The target is a bacterial GIY-YIG domain-containing protein, and the sequence considered here may represent only one domain of it. The site is centred on a set of β-strands and extends onto the neighbouring loops and helices, presenting hydrophobic side chains alongside exposed backbone and polar groups.

The target has the sequence: MYYTYILKSVNYSKTYTGITNNLTRRLNQHNNGYQFYTRKYKPWVMIHSEILGNRIEARKREKYFKSCAGRKWIKKSFFPN

The starting design is a 71-residue minibinder with three helices: QNKIIKMPASIKKLALKLIKARKDKKAFKKAYKEYASAMVKFLKENGVDVDYNKDEFEEGAEKQYEQILAQ

Co-folded model of the target and the binder:
């Protein structure tokens, strides 16, 4: 079982999109500073997740959220102003 | 069957409430517990192996708030 997820930095106007087979472990890794890119903007809150049957489907959703259309959807959905 | 199970809008609202409470420790800890409880319930209902309890919610809220202050 795979997941596509979106994190929002609590203190910064930053989001992060990824996939994982273990949501809880991955969020803990981000908030403990184990990844270089996300360490600077910790702590993170998961603002969206999708449960998918396999990695291929999760990667399709990840690619969408990282695209121009996906970034616009994230902004509209979670950062309206 | 090809289901995509999406995090519900109710949990999105709790996540946004939590982010808005970032400058008030008491409000943040309360919002964190509400958000975390709803998230754990959603994950468990959908077959995700999650083992969280009340003490872990309190510890998680404290840890995350310390990281907010360190910024």
């Amino acid at each position: 079982m795979y997941y596509t997820y979106i994190l929002k930095s609590v203190n910064y106007s930053k989001t992060y999109t990824g996939i994982t087979n273990n949501l809880t472990r991955r969020l803990n890794q981000h908030n403990n500073g184990y990844q270089f890119y996300t360490r600077k903007y910790k702590p993170w809150v998961m603002i969206h997740s999708e449960i998918l049957g396999n990695r291929i489907e999760a990667r399709k959703r990840e690619k969408y959220f990282k695209s121009c259309a996906g970034r616009k959807w994230i902004k509209k959905s979670f950062f309206p102003n | 069957q090809n289901k995509i199970i999406k995090m519900p809008a109710s949990i999105k609202k709790l996540a946004l409430k939590l982010i808005k409470a970032r400058k008030d420790k008491k409000a943040f800890k309360k919002a964190y517990k509400e958000y975390a409880s709803a998230m754990v319930k959603f994950l468990k209902e959908n077959g995700v192996d999650v083992d969280y309890n009340k003490d872990e919610f309190e510890e998680g809220a404290e840890k995350q708030y310390e990281q907010i202050l360190a910024q």

All structures and outcomes described here are computed, and none has been confirmed by experiment. In the starting model, the binder's N-terminal loop runs along target residues I47 to L52, helices 1 and 2 cover the strand surface around target V45 and I51, and helix 3 lies against the loops bearing target V10 and P43. Each variant is compared with its parent, the best design at that point.

The first variant is K12Y/R22V/Q67W. In the parent, K12 rests against target F78 and R22 against target V10, while Q67 contacts target P43 and hydrogen bonds to the backbone of target N31. Together, these mutations are predicted to impair binding severely. No reliable bound arrangement emerges, so the new side chains cannot be assigned contacts. Tryptophan may be too bulky for the space that glutamine occupies, but either of the other mutations could be responsible.

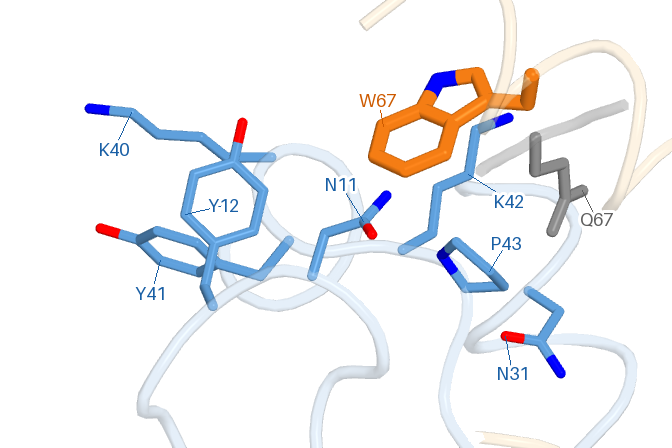
Q67W beside target N11, Y12, N31 and K40 to P43, with the old side chain in gray, the new one in orange and target residues in blue. Each close-up shows one of several predicted models, with close polar atoms joined by dashes; the description keeps to bonds found in a majority of the models.

R22Y/Y35W/K63S alters one residue in each helix. Binder R22 touches target V10, Y35 lies on target V45 and hydrogen bonds to the backbone of target M46, and K63 hydrogen bonds to target N32. This variant is expected to bind far less strongly, and its position on the target is uncertain. Tryptophan lacks the tyrosine hydroxyl, so losing the bond to M46 is a plausible cost, although that effect is not isolated.

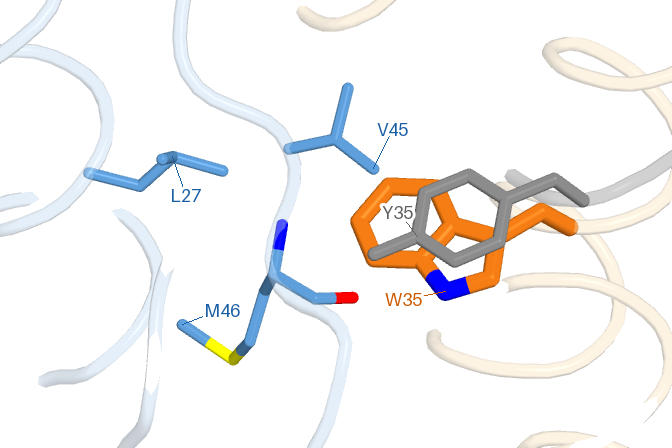
Y35W with target L27, V45 and M46.

In I5W/Y35I/Q64L, all three original residues engage the target backbone. Binder I5 pairs with target I51 through its own main chain, Y35 bonds to target M46, and Q64 bonds to target W44 while contacting P43. For this variant, the predicted affinity declines sharply, and no dependable complex is obtained. Isoleucine and leucine cannot make side-chain hydrogen bonds, which may leave target backbone groups covered but without partners.

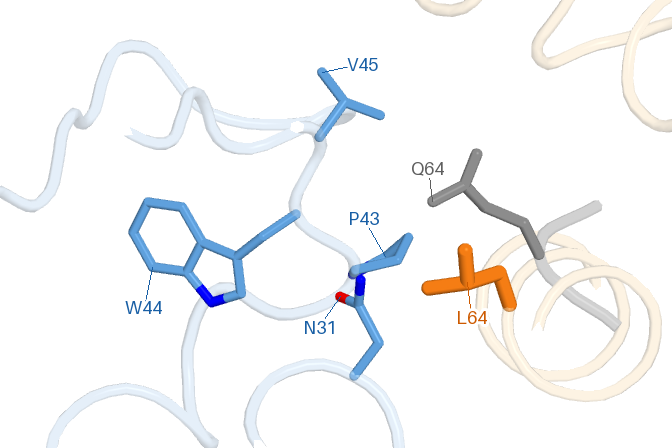
Q64L with target N31, P43, W44 and V45.

Consider next I5V/M7D/I68L. Binder I5 lies against target I51, and M7 spans target I47, H48 and S49, pairing with the backbone of S49. Binder I68 contacts target V10 and P43 and bonds through its main chain to N11. The combination is predicted to hurt binding greatly, leaving no well-defined binding mode. Since two of the mutations are conservative, the likeliest cause is M7D, which puts a short, charged side chain where methionine provides nonpolar packing.

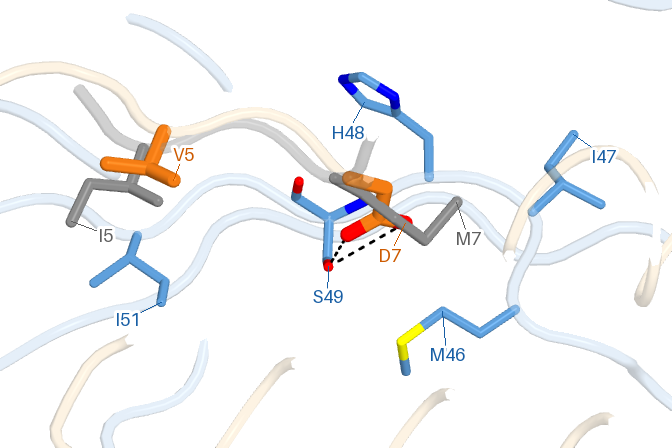
M7D and I5V with target M46 to S49 and I51.

K12S/V50S/Q67E replaces the lysine beside target F78, a valine that only grazes target T24, and the glutamine that meets target N31 and P43. The resulting complex is predicted to be tighter than that of the parent. Binder S12 keeps the F78 contact and adds a hydrogen bond to the backbone of target I47, E67 forms a salt bridge with target K42, and S50 has no persistent partner. The new polar interactions plausibly outweigh some contacts lost between the binder's C-terminal end and target N11 and Y12, though neither can be credited alone. This variant becomes the parent.

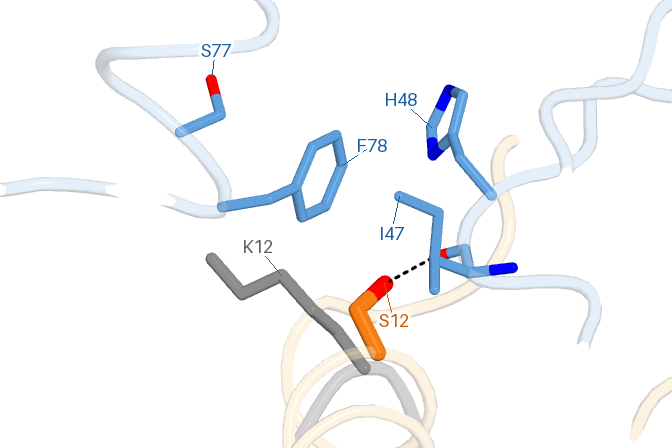
K12S with target I47, H48, S77 and F78.

L43E changes a helix 2 leucine that makes only marginal contact with target L23. It is predicted to make essentially no difference to binding. The glutamate settles against L23 and hydrogen bonds to target T24, and small gains elsewhere accompany the loss of contact between binder L16 and target F78. The cost of removing water from a carboxylate may cancel the benefit of the new bond, and the parent is retained.

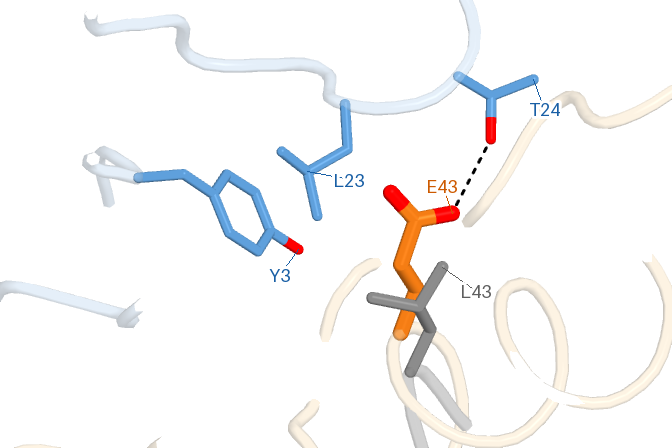
L43E with target Y3, L23 and T24.

V48A shortens a binder loop residue that rests on target Y3. The V48A variant is predicted to bind more strongly. Alanine contacts both M1 and Y3 of the target, and its backbone hydrogen bonds to Y3; elsewhere, binder I19 reaches target V10 and E67 lies against target K42. Removing the branched side chain may let the loop approach more closely, and the mutation is carried forward.

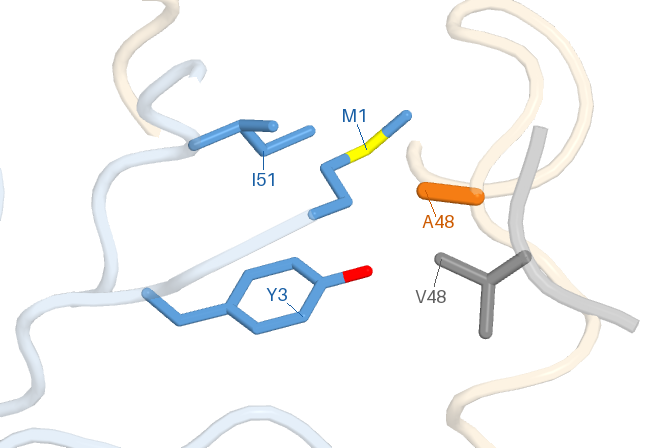
V48A with target M1, Y3 and I51.

A15Q/D51L/E67L involves three separate patches. Binder A15 sits against target I47, D51 contacts target Y3 and hydrogen bonds to it while pairing with the backbone of L23 and T24, and E67 lies across target K42 and P43, forming a salt bridge with the lysine. For this variant, the computed affinity falls steeply, and the binder cannot be placed reliably. Crowding at position 15 and the removal of two interacting carboxylates are both reasonable explanations.

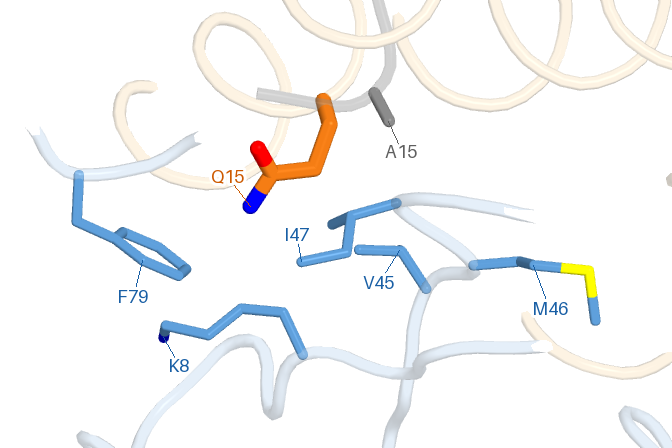
A15Q with target K8, V45, M46, I47 and F79.

In the case of A27K/M39F/G60E, binder M39 only brushes target S49, and neither A27 nor G60 has a lasting contact. These mutations are predicted to help binding. Binder F39 now fits against target L23 and M46, while K27 and E60 remain without partners. Binder K63 regains its bond to target N32, and I19 loses touch with target V10. The aromatic ring may fill a hydrophobic space better than methionine does, although indirect effects of the other mutations cannot be excluded. All three pass into the new parent.

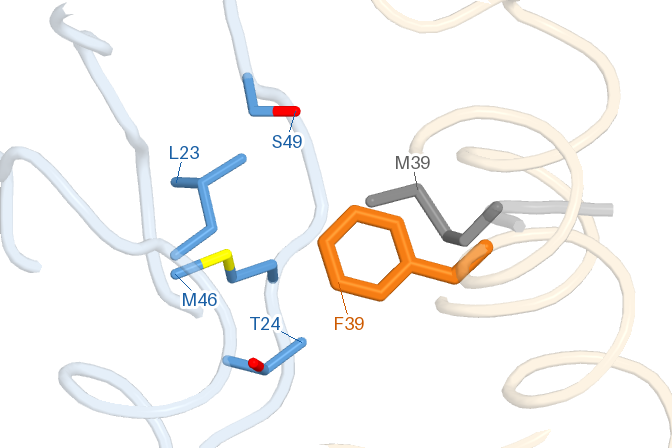
M39F with target L23, T24, M46 and S49.

E67D removes one methylene from the glutamate that lies along target K42 and P43 and pairs with the charge of K42. The modelled complex is about as tight as that of the parent. Aspartate preserves the salt bridge but gives up the packing, and binder I68 gains a backbone hydrogen bond to target N11. Charge thus appears to matter more here than length. The parent keeps E67.

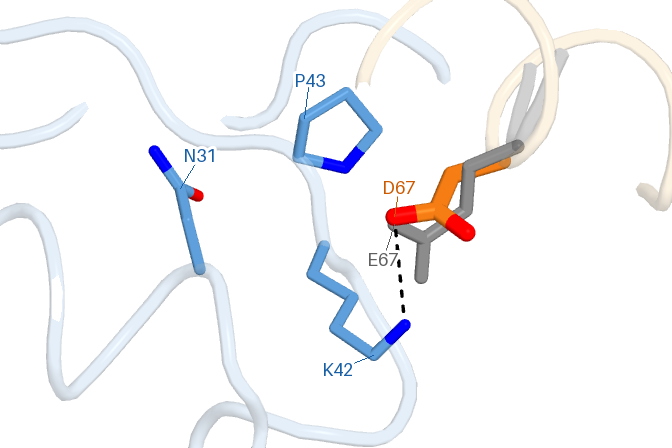
E67D with target N31, K42 and P43.

N53S/K54E/L69K changes residues in and just before helix 3, none of which consistently touches the target. The combination is predicted to improve binding and is adopted as the parent. The new residues likewise lack stable contacts, and the only gain is between binder I68 and target N11. The contacts do not readily explain the result; an effect on helix stability or charge distribution is possible.

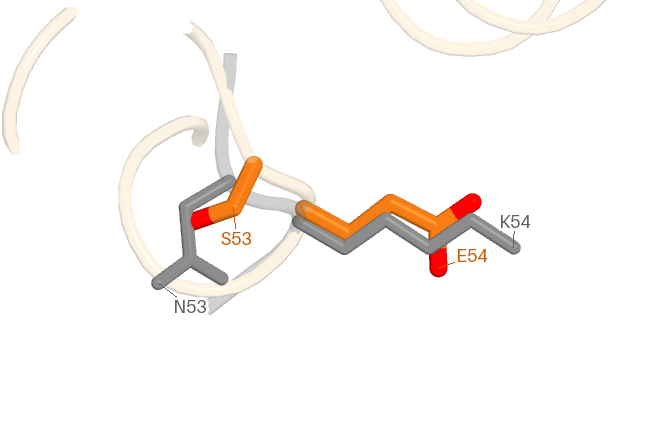
N53S and K54E, with no target residue near enough to be drawn.

S12K/A48Y/E67I replaces the serine that bonds to target I47 and touches F78, the alanine on target Y3, and the glutamate paired with target K42. This variant is expected to bind much less strongly. Binder K12 retains only the F78 contact, Y48 has no stable partner, and I67 touches target K42 and P43 without a salt bridge. Binder Y35 also loses its packing against target V45. The pattern suggests a preference for small residues at 12 and 48 and an acid at 67, without separating their contributions.

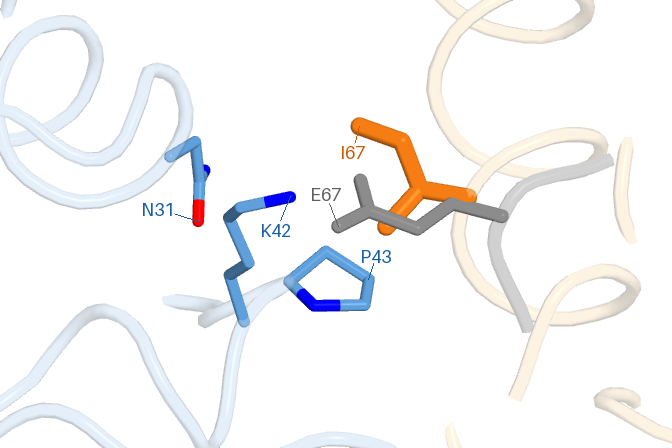
E67I with target N31, K42 and P43.

I4M/N46D/D51L affects binder I4, which lies against target E50, L52 and R61, and N46, which touches target I51. In this parent, D51 hydrogen bonds to target N22 and, through its backbone, to T24. For this variant, the predicted affinity declines. Binder M4 only skims target I51, while D46 maintains its contact there and F42 loses its own. Binder L51 keeps the backbone bond and rests on target T24 and R25, but no longer bonds to N22. That loss and the looser N-terminal packing may both contribute.

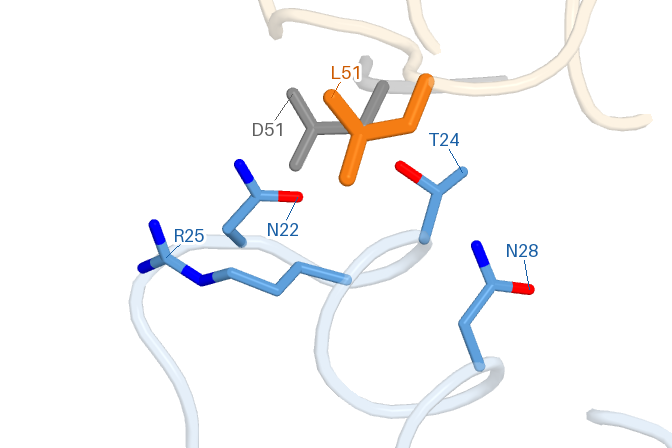
D51L with target N22, T24, R25 and N28.

Consider now F28K, which replaces a helix 2 phenylalanine in only glancing contact with target V10. It is predicted to hurt binding severely. The lysine finds no steady partner, and packing is lost between binder A15, R22 and E67 and target V45, N11 and K42, respectively. Such dispersed losses suggest that F28 supports the arrangement of the binder's helices, and hence the interface, despite contributing little direct contact.

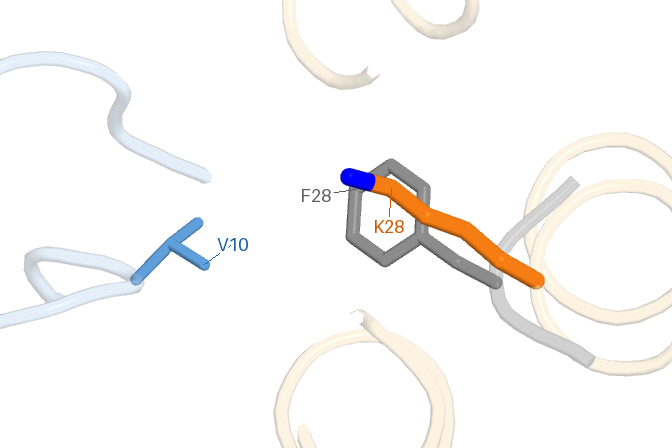
F28K with target V10.

I5T changes the binder residue that lies against target I51 and pairs with its backbone. The complex is expected to be about as tight as that of the parent. Threonine preserves both interactions, presumably because it is β-branched like isoleucine and suits the same extended conformation. The mutation is not carried forward.

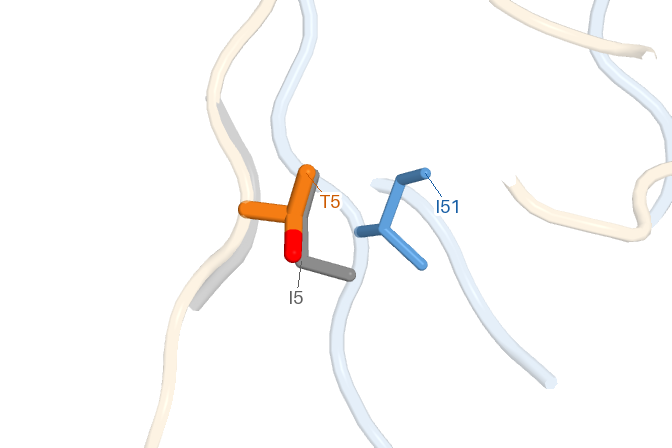
I5T with target I51.

S50A/D51W/I68W replaces a serine at the margin of target T24, the aspartate bonded to target N22 and T24, and the isoleucine nestled among target V10, N11 and P43. These mutations are predicted to impair binding. Binder W51 touches T24 but makes neither hydrogen bond, and W68 exchanges target N11 for V45. Binder A15, R22 and F39 also lose contacts, which suggests that the large rings shift the binder on the site.

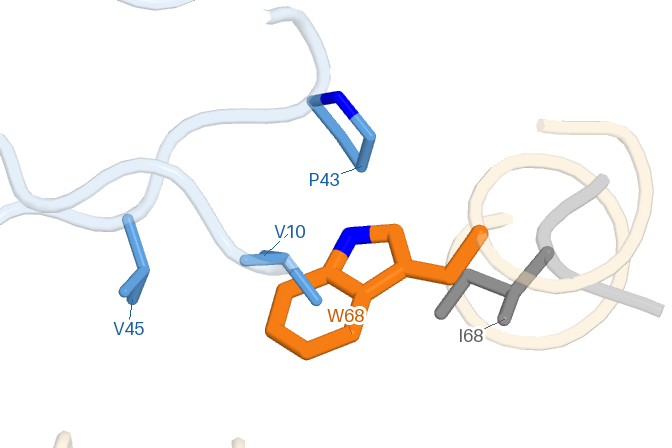
I68W with target V10, P43 and V45, the parent binder being superimposed on the new pose.

The best design overall is the parent established by N53S/K54E/L69K, which also carries K12S/V50S/Q67E, V48A and A27K/M39F/G60E. It is predicted to bind far better than the starting design, and its interface is modelled with confidence.

Its sequence is: QNKIIKMPASISKLALKLIKARKDKKKFKKAYKEYASAFVKFLKENGADSDYSEDEFEEEAEKQYEEIKAQ

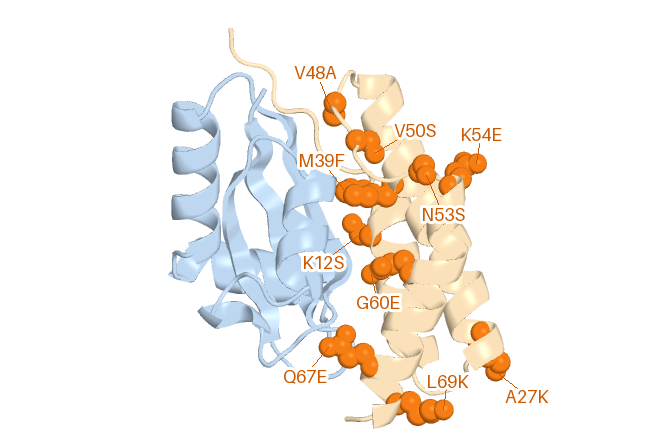
The whole final complex, with the target in pale blue, the binder in pale orange and side chains that differ from the start as orange spheres.

Taken together, the predictions favor a binder that covers the target's strands with well-fitted nonpolar groups while satisfying their exposed backbone. Binder I4, I5 and M7 follow target I47 to L52, with threonine tolerated at position 5. Binder A15 sits over target V45 and I47, F39 meets target L23 and M46, and S12 and Y35 offer hydroxyl groups to the backbone of target I47 and M46. Around this centre, the favored designs have a small residue at 48 against target Y3, aspartate at 51 beside target N22 and T24, either acidic residue at 67 opposite target K42, and isoleucine at 68 between target V10 and P43.

The predictions disfavor replacing binder F28 with lysine, even though it scarcely meets the target. They also argue against a charge at 7, larger residues at 12, 15, 48 and 68, the loss of tyrosine at 35, and hydrophobic replacements for the acids at 51 and 67, although these cautions rest largely on combined mutations and are less certain for any one position.